# Fitting a nanobody to a HicB family antitoxin

A surface that mixes acidic side chains, hydrophobic patches and exposed backbone poses an awkward problem: a binder must cover the nonpolar parts without stranding polar groups away from water. The target here was a bacterial HicB family antitoxin from a type II toxin-antitoxin system, and the binder was a 122-residue nanobody. All structures and binding effects were model predictions, so experiments might tell a different story.

Target sequence: MKFVITLERDEDGIWIAECPSIPGCISQGATKDEAVASIHEAILGCLEVRAEQGMPLTVETRLVEVAVA

Starting nanobody: QVQLVESGGGLVQAGGSLRLSCAASGLTFSDYLTGWFRQAPGKEREFVAAIIGGRRTYYADSVKGRFTISRDNSKNTQYLQMNSLKPEDTAVYYCAAARHGVTHDSGGYDYWGQGTQVTVSS

The predicted pose of the binder on its target:
């Protein structure tokens, strides 16, 4: 499976990764590459928990096209 | 050996405040995603708050605006400031930490404290 992730560097220089299709799936790293490796493990753990609880593995996500000025 | 030790629980009247502390040994909180959960008798453990990175915080809807999570990395300690307490906040409060995969679900956390009792009387 493939997942879209978001990456953001916070005020203290820590990289925060989130997986929007899995609620609450977040991780961090001192570098971007570390945060990407960490979110990979976070996704696997979150999917395992959701499967054990009989939940849908992900929530629905969609692409929306908007015109910006 | 990892230990998370909560303190600061107690009995308080509705509308009052408490500050919980969780001191860690055997791990460094700044490398972890850390948070608080609570469990009332006969109920499932419930997410309360989490902090990741330097200052990014997450709250359950039921406590948003009343509770504040914070972390002091120099003391390897996280805190939960609980204001405007209600009888419904009565529970055992648990400190938790995760290397990866912080979620609203308790199953995403690797390490847990023993809990501290918070009782809010009307």
């Amino acid at each position: 499976m493939k997942f879209v992730i978001t990456l953001e560097r916070d005020e203290d220089g820590i990289w925060i990764a989130e997986c929007p299709s899995i609620p609450g799936c977040i991780s961090q790293g001192a570098t971007k590459d570390e945060a990407v490796a960490s979110i990979h493990e976070a996704i696997l753990g979150c999917l395992e928990v959701r499967a054990e609880q009989g939940m849908p593995l992900t929530v629905e996500t969609r692409l929306v096209e908007v015109a910006v000025a | 050996q990892v230990q998370l030790v909560e303190s600061g629980g107690g009995l308080v009247q509705a509308g009052g405040s408490l500050r919980l502390s969780c001191a860690a040994s055997g791990l460094t909180f700044s490398d972890y995603l850390t948070g608080w959960f609570r469990q009332a008798p006969g109920k499932e453990r419930e997410f309360v708050a989490a902090i990741i990175g330097g200052r990014r915080t997450y709250y359950a809807d039921s406590v948003k605006g009343r509770f504040t999570i914070s972390r002091d990395n120099s003391k390897n300690t996280q805190y939960l400031q609980m204001n405007s307490l209600k009888p419904e906040d009565t529970a055992v409060y648990y400190c938790a930490a995760a290397r990866h995969g912080v979620t609203h679900d308790s199953g995403g956390y690797d390490y847990w404290g023993q809990g501290t009792q918070v009782t809010v009387s009307s």

Residues were numbered sequentially along each chain, not by an antibody scheme, and CDR1 to CDR3 denote the nanobody's binding loops. The starting design could not be placed reliably on the target.

## 1. I52T+G53K+Y58H

Grafting I52T+G53K+Y58H onto the starting design loosened its predicted grip. All three substitutions lay in CDR2. Neither design had a dependable binding geometry, so no contact explained the decline.

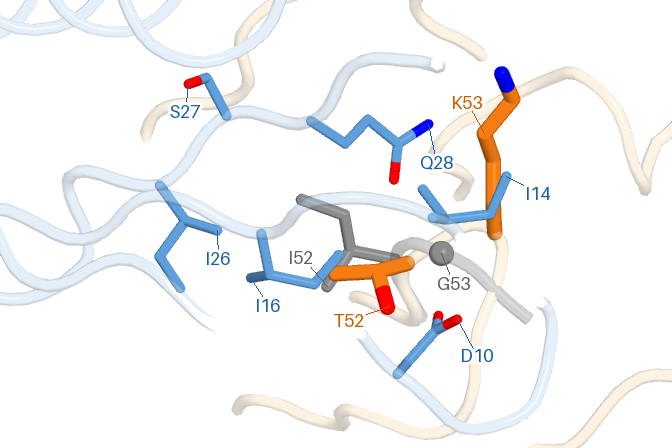
I52T and G53K, with old side chains gray, new ones orange and target residues, including Asp10, Ile26 and Gln28, blue. Throughout, dashed lines are the polar contacts of just the one model drawn; the text counts only contacts that most of the models share.

## 2. G53L+R56Y+G108F

The G53L+R56Y+G108F candidate was predicted to engage the target less strongly than the starting design. It put bulky side chains in place of glycines in CDR2 and CDR3 and removed a positive charge from CDR2. Its placement remained uncertain, as did the cause of the loss.

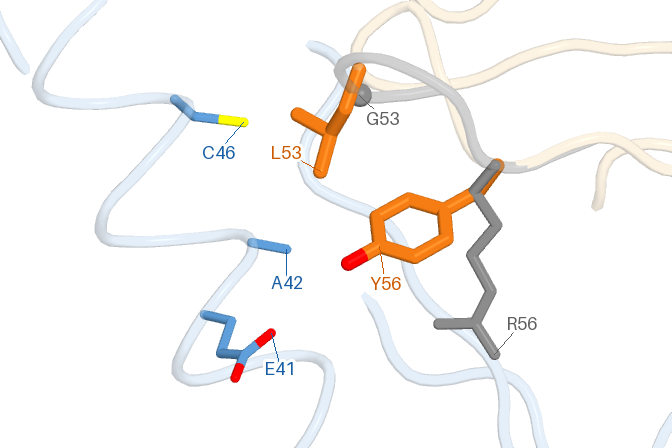
R56Y and G53L with target Glu41, Ala42 and Cys46, the old binder laid onto the new pose.

## 3. G107Q

The G107Q mutant was expected to bind about as well as the starting design, which remained the best design so far. Adding an amide side chain to CDR3 did not settle the nanobody into a clear position.

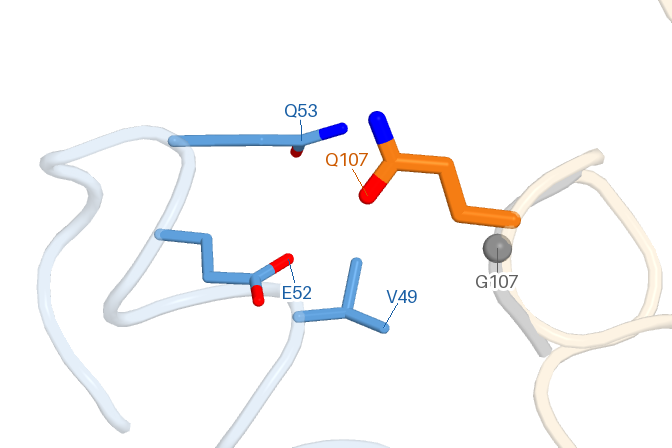
G107Q with target Val49, Glu52 and Gln53.

## 4. V102E+T103M+G107Q

Together, V102E+T103M+G107Q raised predicted affinity, and all three CDR3 substitutions were carried forward. A defined interface appeared. Binder Glu102 lay against target Gly24 and formed a salt bridge with Arg50 on the target's helix. Binder Met103 made a backbone-to-backbone hydrogen bond with target Gly24 and rested against both that residue and Ile26, while binder Gln107 hydrogen-bonded to target Gln53.

Since G107Q alone had changed little, the gain apparently required at least one of the other substitutions. The charge pair and methionine's flexible nonpolar reach were both plausible contributors.

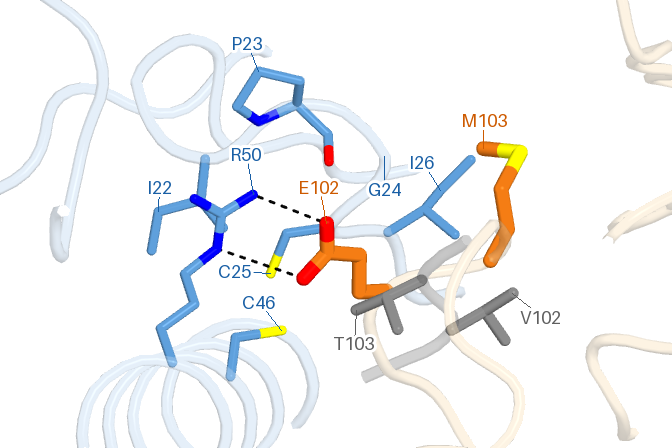
V102E and T103M with target residues including Gly24, Ile26, Cys46 and Arg50.

## 5. H104S

Adding H104S to the best design so far weakened its modelled hold. Binder His104, in CDR3, had only grazed Pro23 and Gly24 in a target loop, yet with serine the nanobody lost its clear placement. The ring may have provided useful cover or helped shape CDR3.

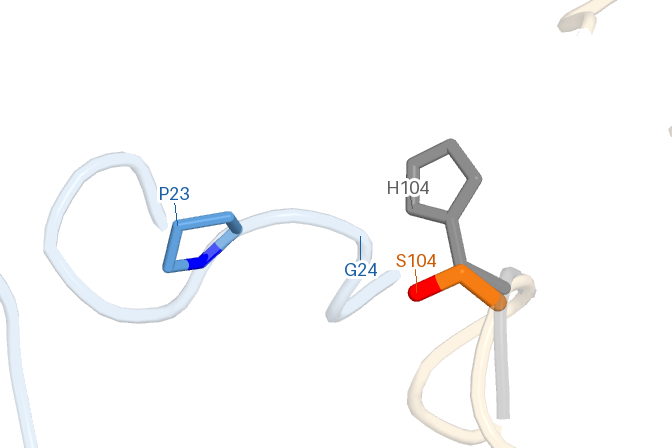
H104S with target Pro23 and Gly24.

## 6. D31S+H100F

The D31S+H100F candidate engaged the target less strongly in the prediction than the best design so far. Binder Asp31, in CDR1, had scarcely reached target Gln28, whereas His100, in CDR3, had nestled against target Ser27, Ser38, Glu41 and Ala42. No reliable complex emerged afterward. Phenylalanine may have suited that largely polar patch poorly, though its effect was not isolated.

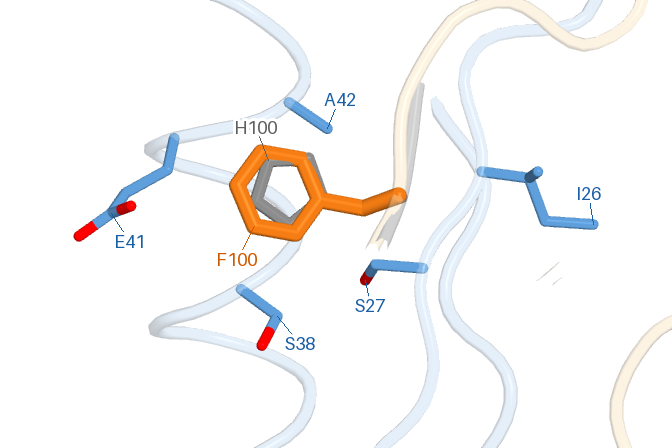
H100F with target Ile26, Ser27, Ser38, Glu41 and Ala42.

## 7. R55P

The R55P mutant was expected to bind less avidly than the best design so far. Binder Arg55, in CDR2, had lain against target Glu11 and formed a salt bridge with it. Proline removed the charge and restricted the backbone, either of which could explain why the binding geometry became uncertain.

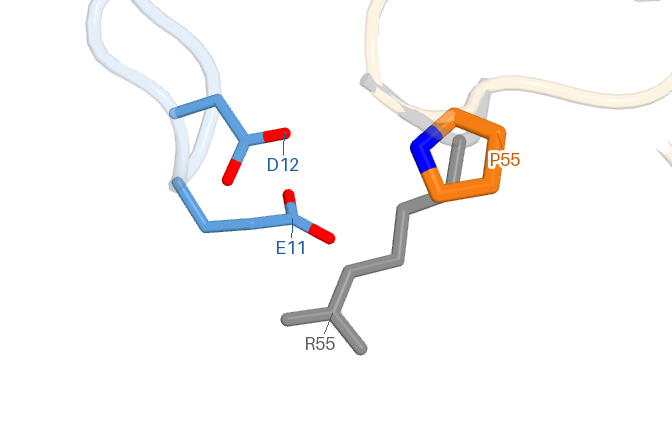
R55P with target Glu11 and Asp12.

## 8. Y32R+H104Y

The effect of Y32R+H104Y was a rise in computed affinity, and both substitutions were kept. In CDR1, Arg32 merely brushed target Gln28, as tyrosine had. In CDR3, Tyr104 settled against target Pro23 and Gly24, which histidine had only skimmed. Aromatic rings often fit well over proline and glycine, making H104Y the likelier contributor, although it was not tested alone.

Elsewhere, binder Arg56 gained contact with target Ile16. Binder Glu102 reached target Cys46 but lost its salt bridge to target Arg50.

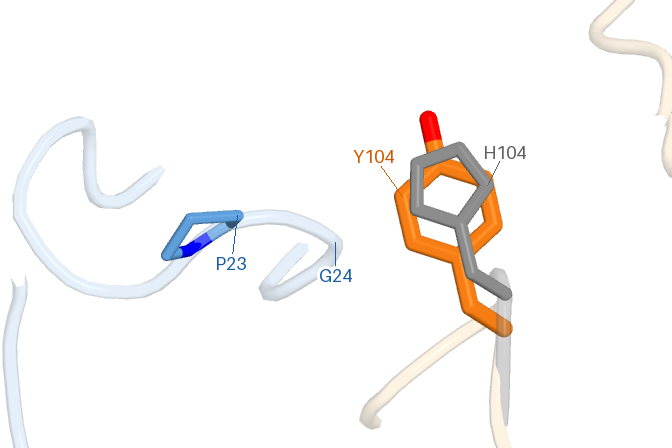
H104Y with target Pro23 and Gly24.

## 9. D105L

Grafting D105L onto the best design so far tightened its predicted grip, and the substitution was carried forward. Binder Asp105, in CDR3, had hydrogen-bonded to target Gln53. Leucine instead leaned on target Val49 and Met55, a nonpolar patch that probably suited it better than a carboxylate.

Target Gln53 still had a partner, because binder Gln107 regained the hydrogen bond seen in candidate 4. Binder His100 lost its contact with target Ser27.

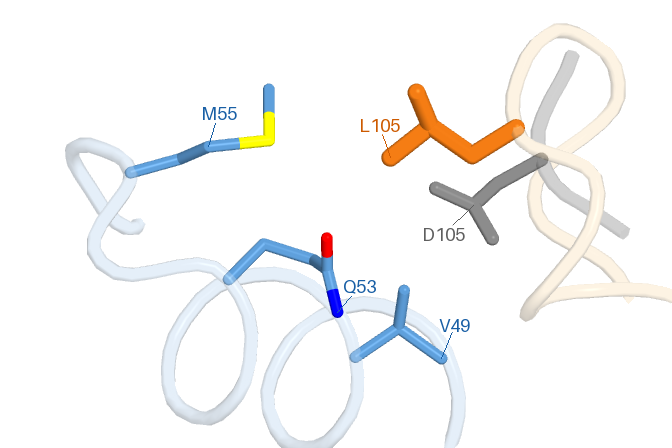
D105L with target Val49, Gln53 and Met55.

## 10. Y104S

The Y104S candidate was predicted to engage the target far less strongly than the best design so far. Serine removed the binder ring covering target Pro23 and Gly24, and the complex was no longer well defined. Serine had now fared worse than both histidine and tyrosine here, suggesting that this loop rewarded a broad, flat side chain.

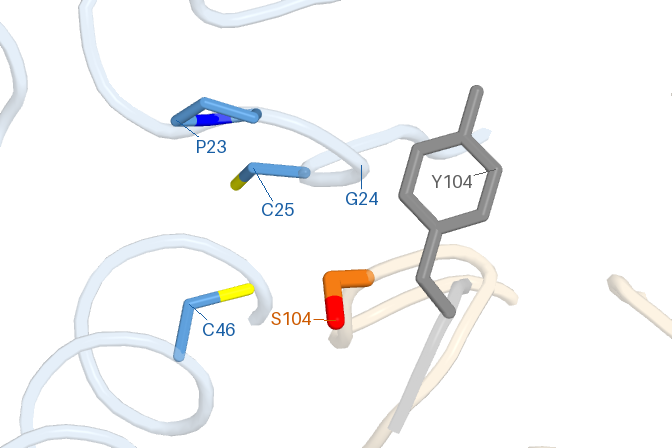
Y104S laid onto the earlier design's pose, with target Pro23, Gly24, Cys25 and Cys46.

## 11. G53V

The G53V mutant was expected to bind much less avidly than the best design so far. The backbone of binder Gly53, in CDR2, had hydrogen-bonded to target Gln28; with valine, no trustworthy placement remained. A branched side chain may have crowded this close approach or disfavored a backbone shape available to glycine.

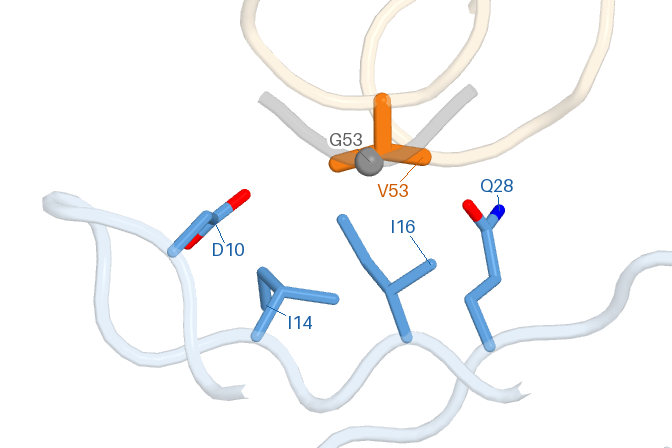
G53V with target Asp10, Ile14, Ile16 and Gln28.

## 12. L33V+G54A+G108V

Combining L33V+G54A+G108V sharply lowered predicted affinity relative to the best design so far. In CDR1, the shorter Val33 hardly reached target Ile26, against which leucine had rested. In CDR2, Ala54 kept the backbone hydrogen bond to target Asp10 and added contact with target Glu11 and Asp12. In CDR3, Val108 only grazed target Val49, as glycine had.

Binder Tyr58 gained a hydrogen bond to target Glu18 and binder His100 returned to target Ser27, but binder Arg55 lost its salt bridge to target Asp12. That loss and the thinner cover over target Ile26 may have outweighed the additions.

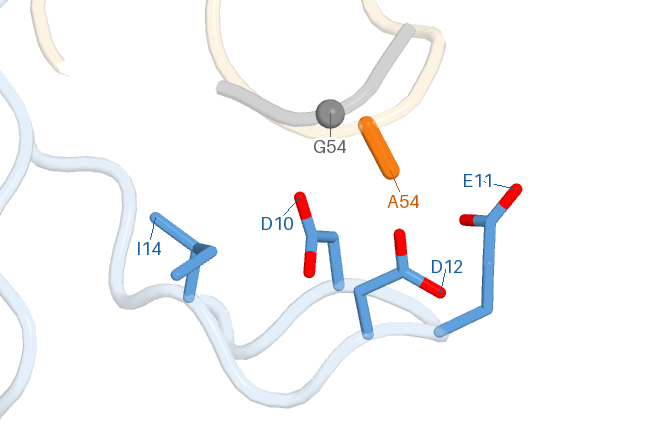
G54A with target Asp10, Glu11, Asp12 and Ile14.

## 13. G54R+E102F+Q107G

Introducing G54R+E102F+Q107G into the best design so far greatly loosened its modelled grip. Binder Arg54 kept the backbone bond to target Asp10 and formed a salt bridge with target Asp12, but binder Arg55 lost its own bridge to that residue.

Binder Phe102 still met target Gly24 and Cys46 and also reached Val49, but could not replace glutamate's charge pairing with target Arg50. Binder Gly107 gave up the hydrogen bond to target Gln53 and most of the contact with target Val49. The lost polar links to the helix offered a plausible explanation, without singling out one substitution.

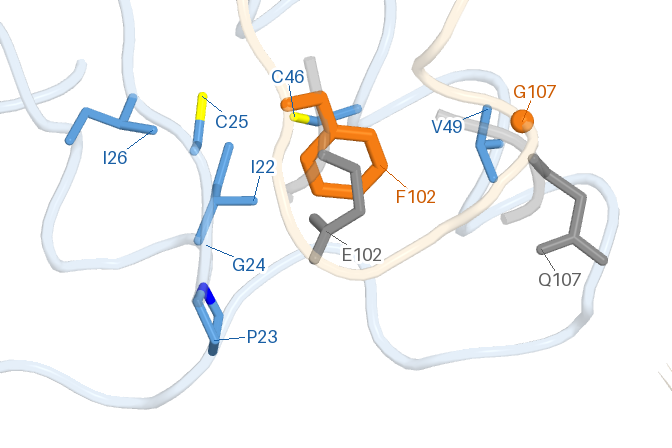
E102F and Q107G with target residues including Gly24, Cys46 and Val49.

## 14. D31S+H100P+E102F

The D31S+H100P+E102F candidate had far weaker computed binding than the best design so far, and its position on the target was unresolved. Besides changing the binder's peripheral Asp31, it removed the histidine lying against target Glu41 and Ala42 and the glutamate paired with target Arg50. Proline may also have distorted CDR3 beside its backbone hydrogen bonds to the target.

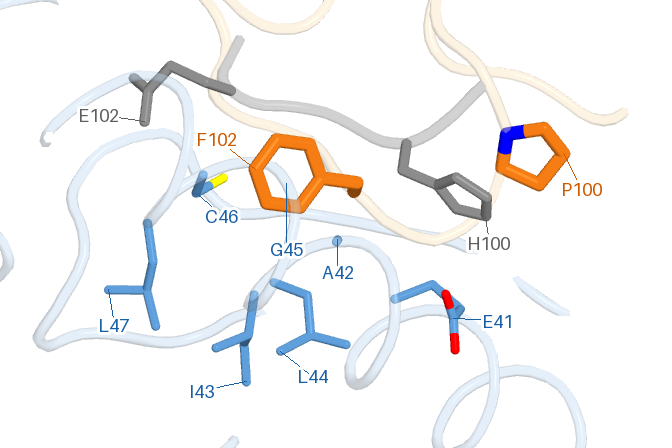
E102F and H100P laid onto the earlier design's pose, with target residues including Glu41, Ala42 and Cys46.

## 15. R55N+Y58L

The R55N+Y58L mutant was expected to bind far less avidly than the best design so far. In CDR2, Arg55 had formed salt bridges with target Glu11 and Asp12, and Tyr58 had covered part of target Ile26. The candidate had no dependable placement. Loss of the positive charge was a reasonable suspect, consistent with R55P, but loss of the ring could also have mattered.

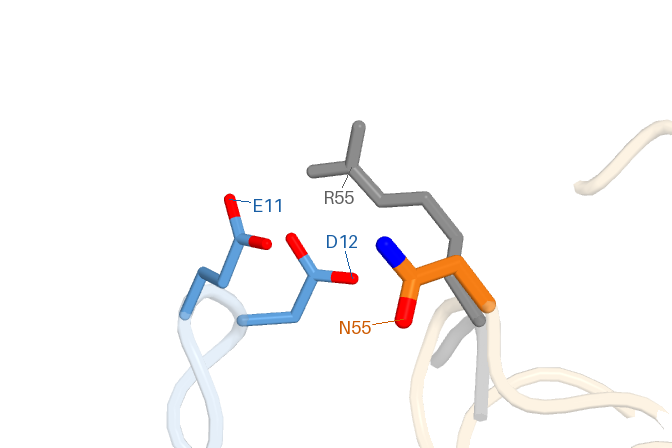
R55N with target Glu11 and Asp12.

## 16. G53A+Y58D+G101Q

With G53A+Y58D+G101Q, predicted affinity fell far below that of the best design so far, and the interface became indeterminate. Both binder glycines had made backbone hydrogen bonds: Gly53 to target Gln28, and Gly101, in CDR3, to the backbone of target Ile26. Added side chains may have disturbed those fits, while binder Asp58 put a charge where tyrosine had met the same isoleucine.

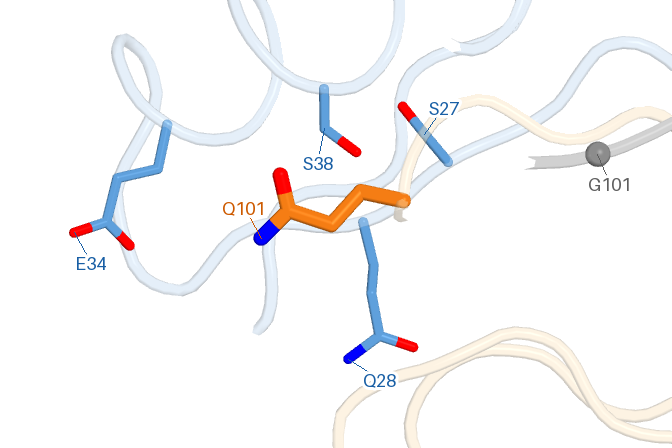
G101Q laid onto the earlier design's pose, with target Ser27, Gln28, Glu34 and Ser38.

## 17. I52T+G53Y+R55Y

Grafting I52T+G53Y+R55Y onto the best design so far severely weakened its predicted hold and left its orientation unclear. Binder Ile52 had lain along the target strand at Ile26, Ser27 and Gln28. The candidate made that side chain smaller and more polar, enlarged the neighboring glycine and removed the charge facing target Glu11 and Asp12. Any of these CDR2 changes could have contributed.

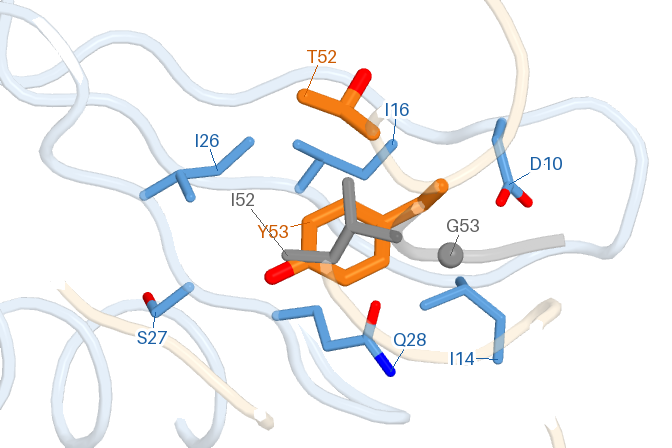
G53Y and I52T with target residues including Ile26, Ser27 and Gln28.

## 18. Y58F+Y104T

The Y58F+Y104T candidate was predicted to engage the target much less strongly than the best design so far, and could not be positioned reliably. Binder position 58, previously against target Ile26, lost only a hydroxyl, whereas binder position 104 lost the ring over target Pro23 and Gly24. The Y104S result pointed toward the missing ring, though a cost from Y58F could not be excluded.

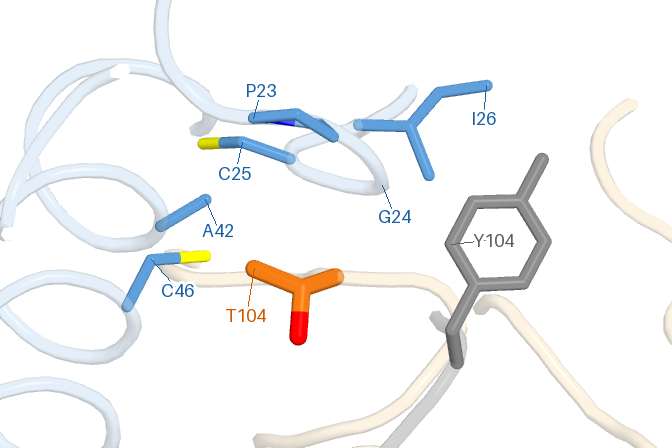
Y104T laid onto the earlier design's pose, with target residues including Pro23, Gly24 and Ile26.

## The resulting design and what this target favors

Candidate 9 was the best overall, carrying Y32R+V102E+T103M+H104Y+D105L+G107Q. Its predicted binding was far better than that of the starting design, and its interface was modelled with moderate confidence.

Final nanobody: QVQLVESGGGLVQAGGSLRLSCAASGLTFSDRLTGWFRQAPGKEREFVAAIIGGRRTYYADSVKGRFTISRDNSKNTQYLQMNSLKPEDTAVYYCAAARHGEMYLSQGYDYWGQGTQVTVSS

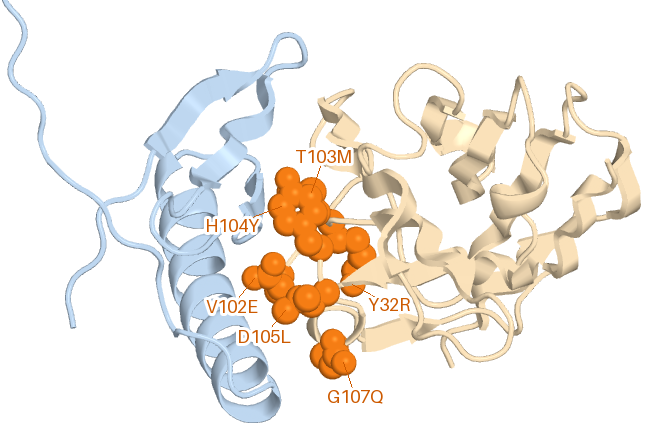
The whole final complex, with the target pale blue, the binder pale orange and side chains that differ from the start as orange spheres.

The predictions favored a CDR3 that combined backbone pairing with nonpolar cover. Binder Gly101 and Met103 paired with the backbone of target Ile26 and Gly24, respectively. Single substitutions supported an aromatic ring at binder position 104, over target Pro23 and Gly24, and a hydrophobic side chain at 105, against target Val49 and Met55. Less direct evidence favored polar partners for the target's helix: binder His100 near target Glu41, Glu102 for target Arg50 (a salt bridge that varied between models) and Gln107 for target Gln53.

In CDR2, the predictions favored glycine at 53, more tentatively at 54, and positive charge facing the acidic surface. Binder Arg55 paired with target Glu11 and Asp12, and binder Arg56 with target Glu8 and Glu18. Binder Leu33, Ile52 and Tyr58 joined Met103 in supplying sizable nonpolar surfaces around target Ile26.

The clearest changes to avoid, on these predictions, were bulk at binder position 53, loss of arginine at 55 and a small polar residue at 104. Extra contacts brought no predicted gain in the candidates that also gave up a CDR2 salt bridge and existing packing.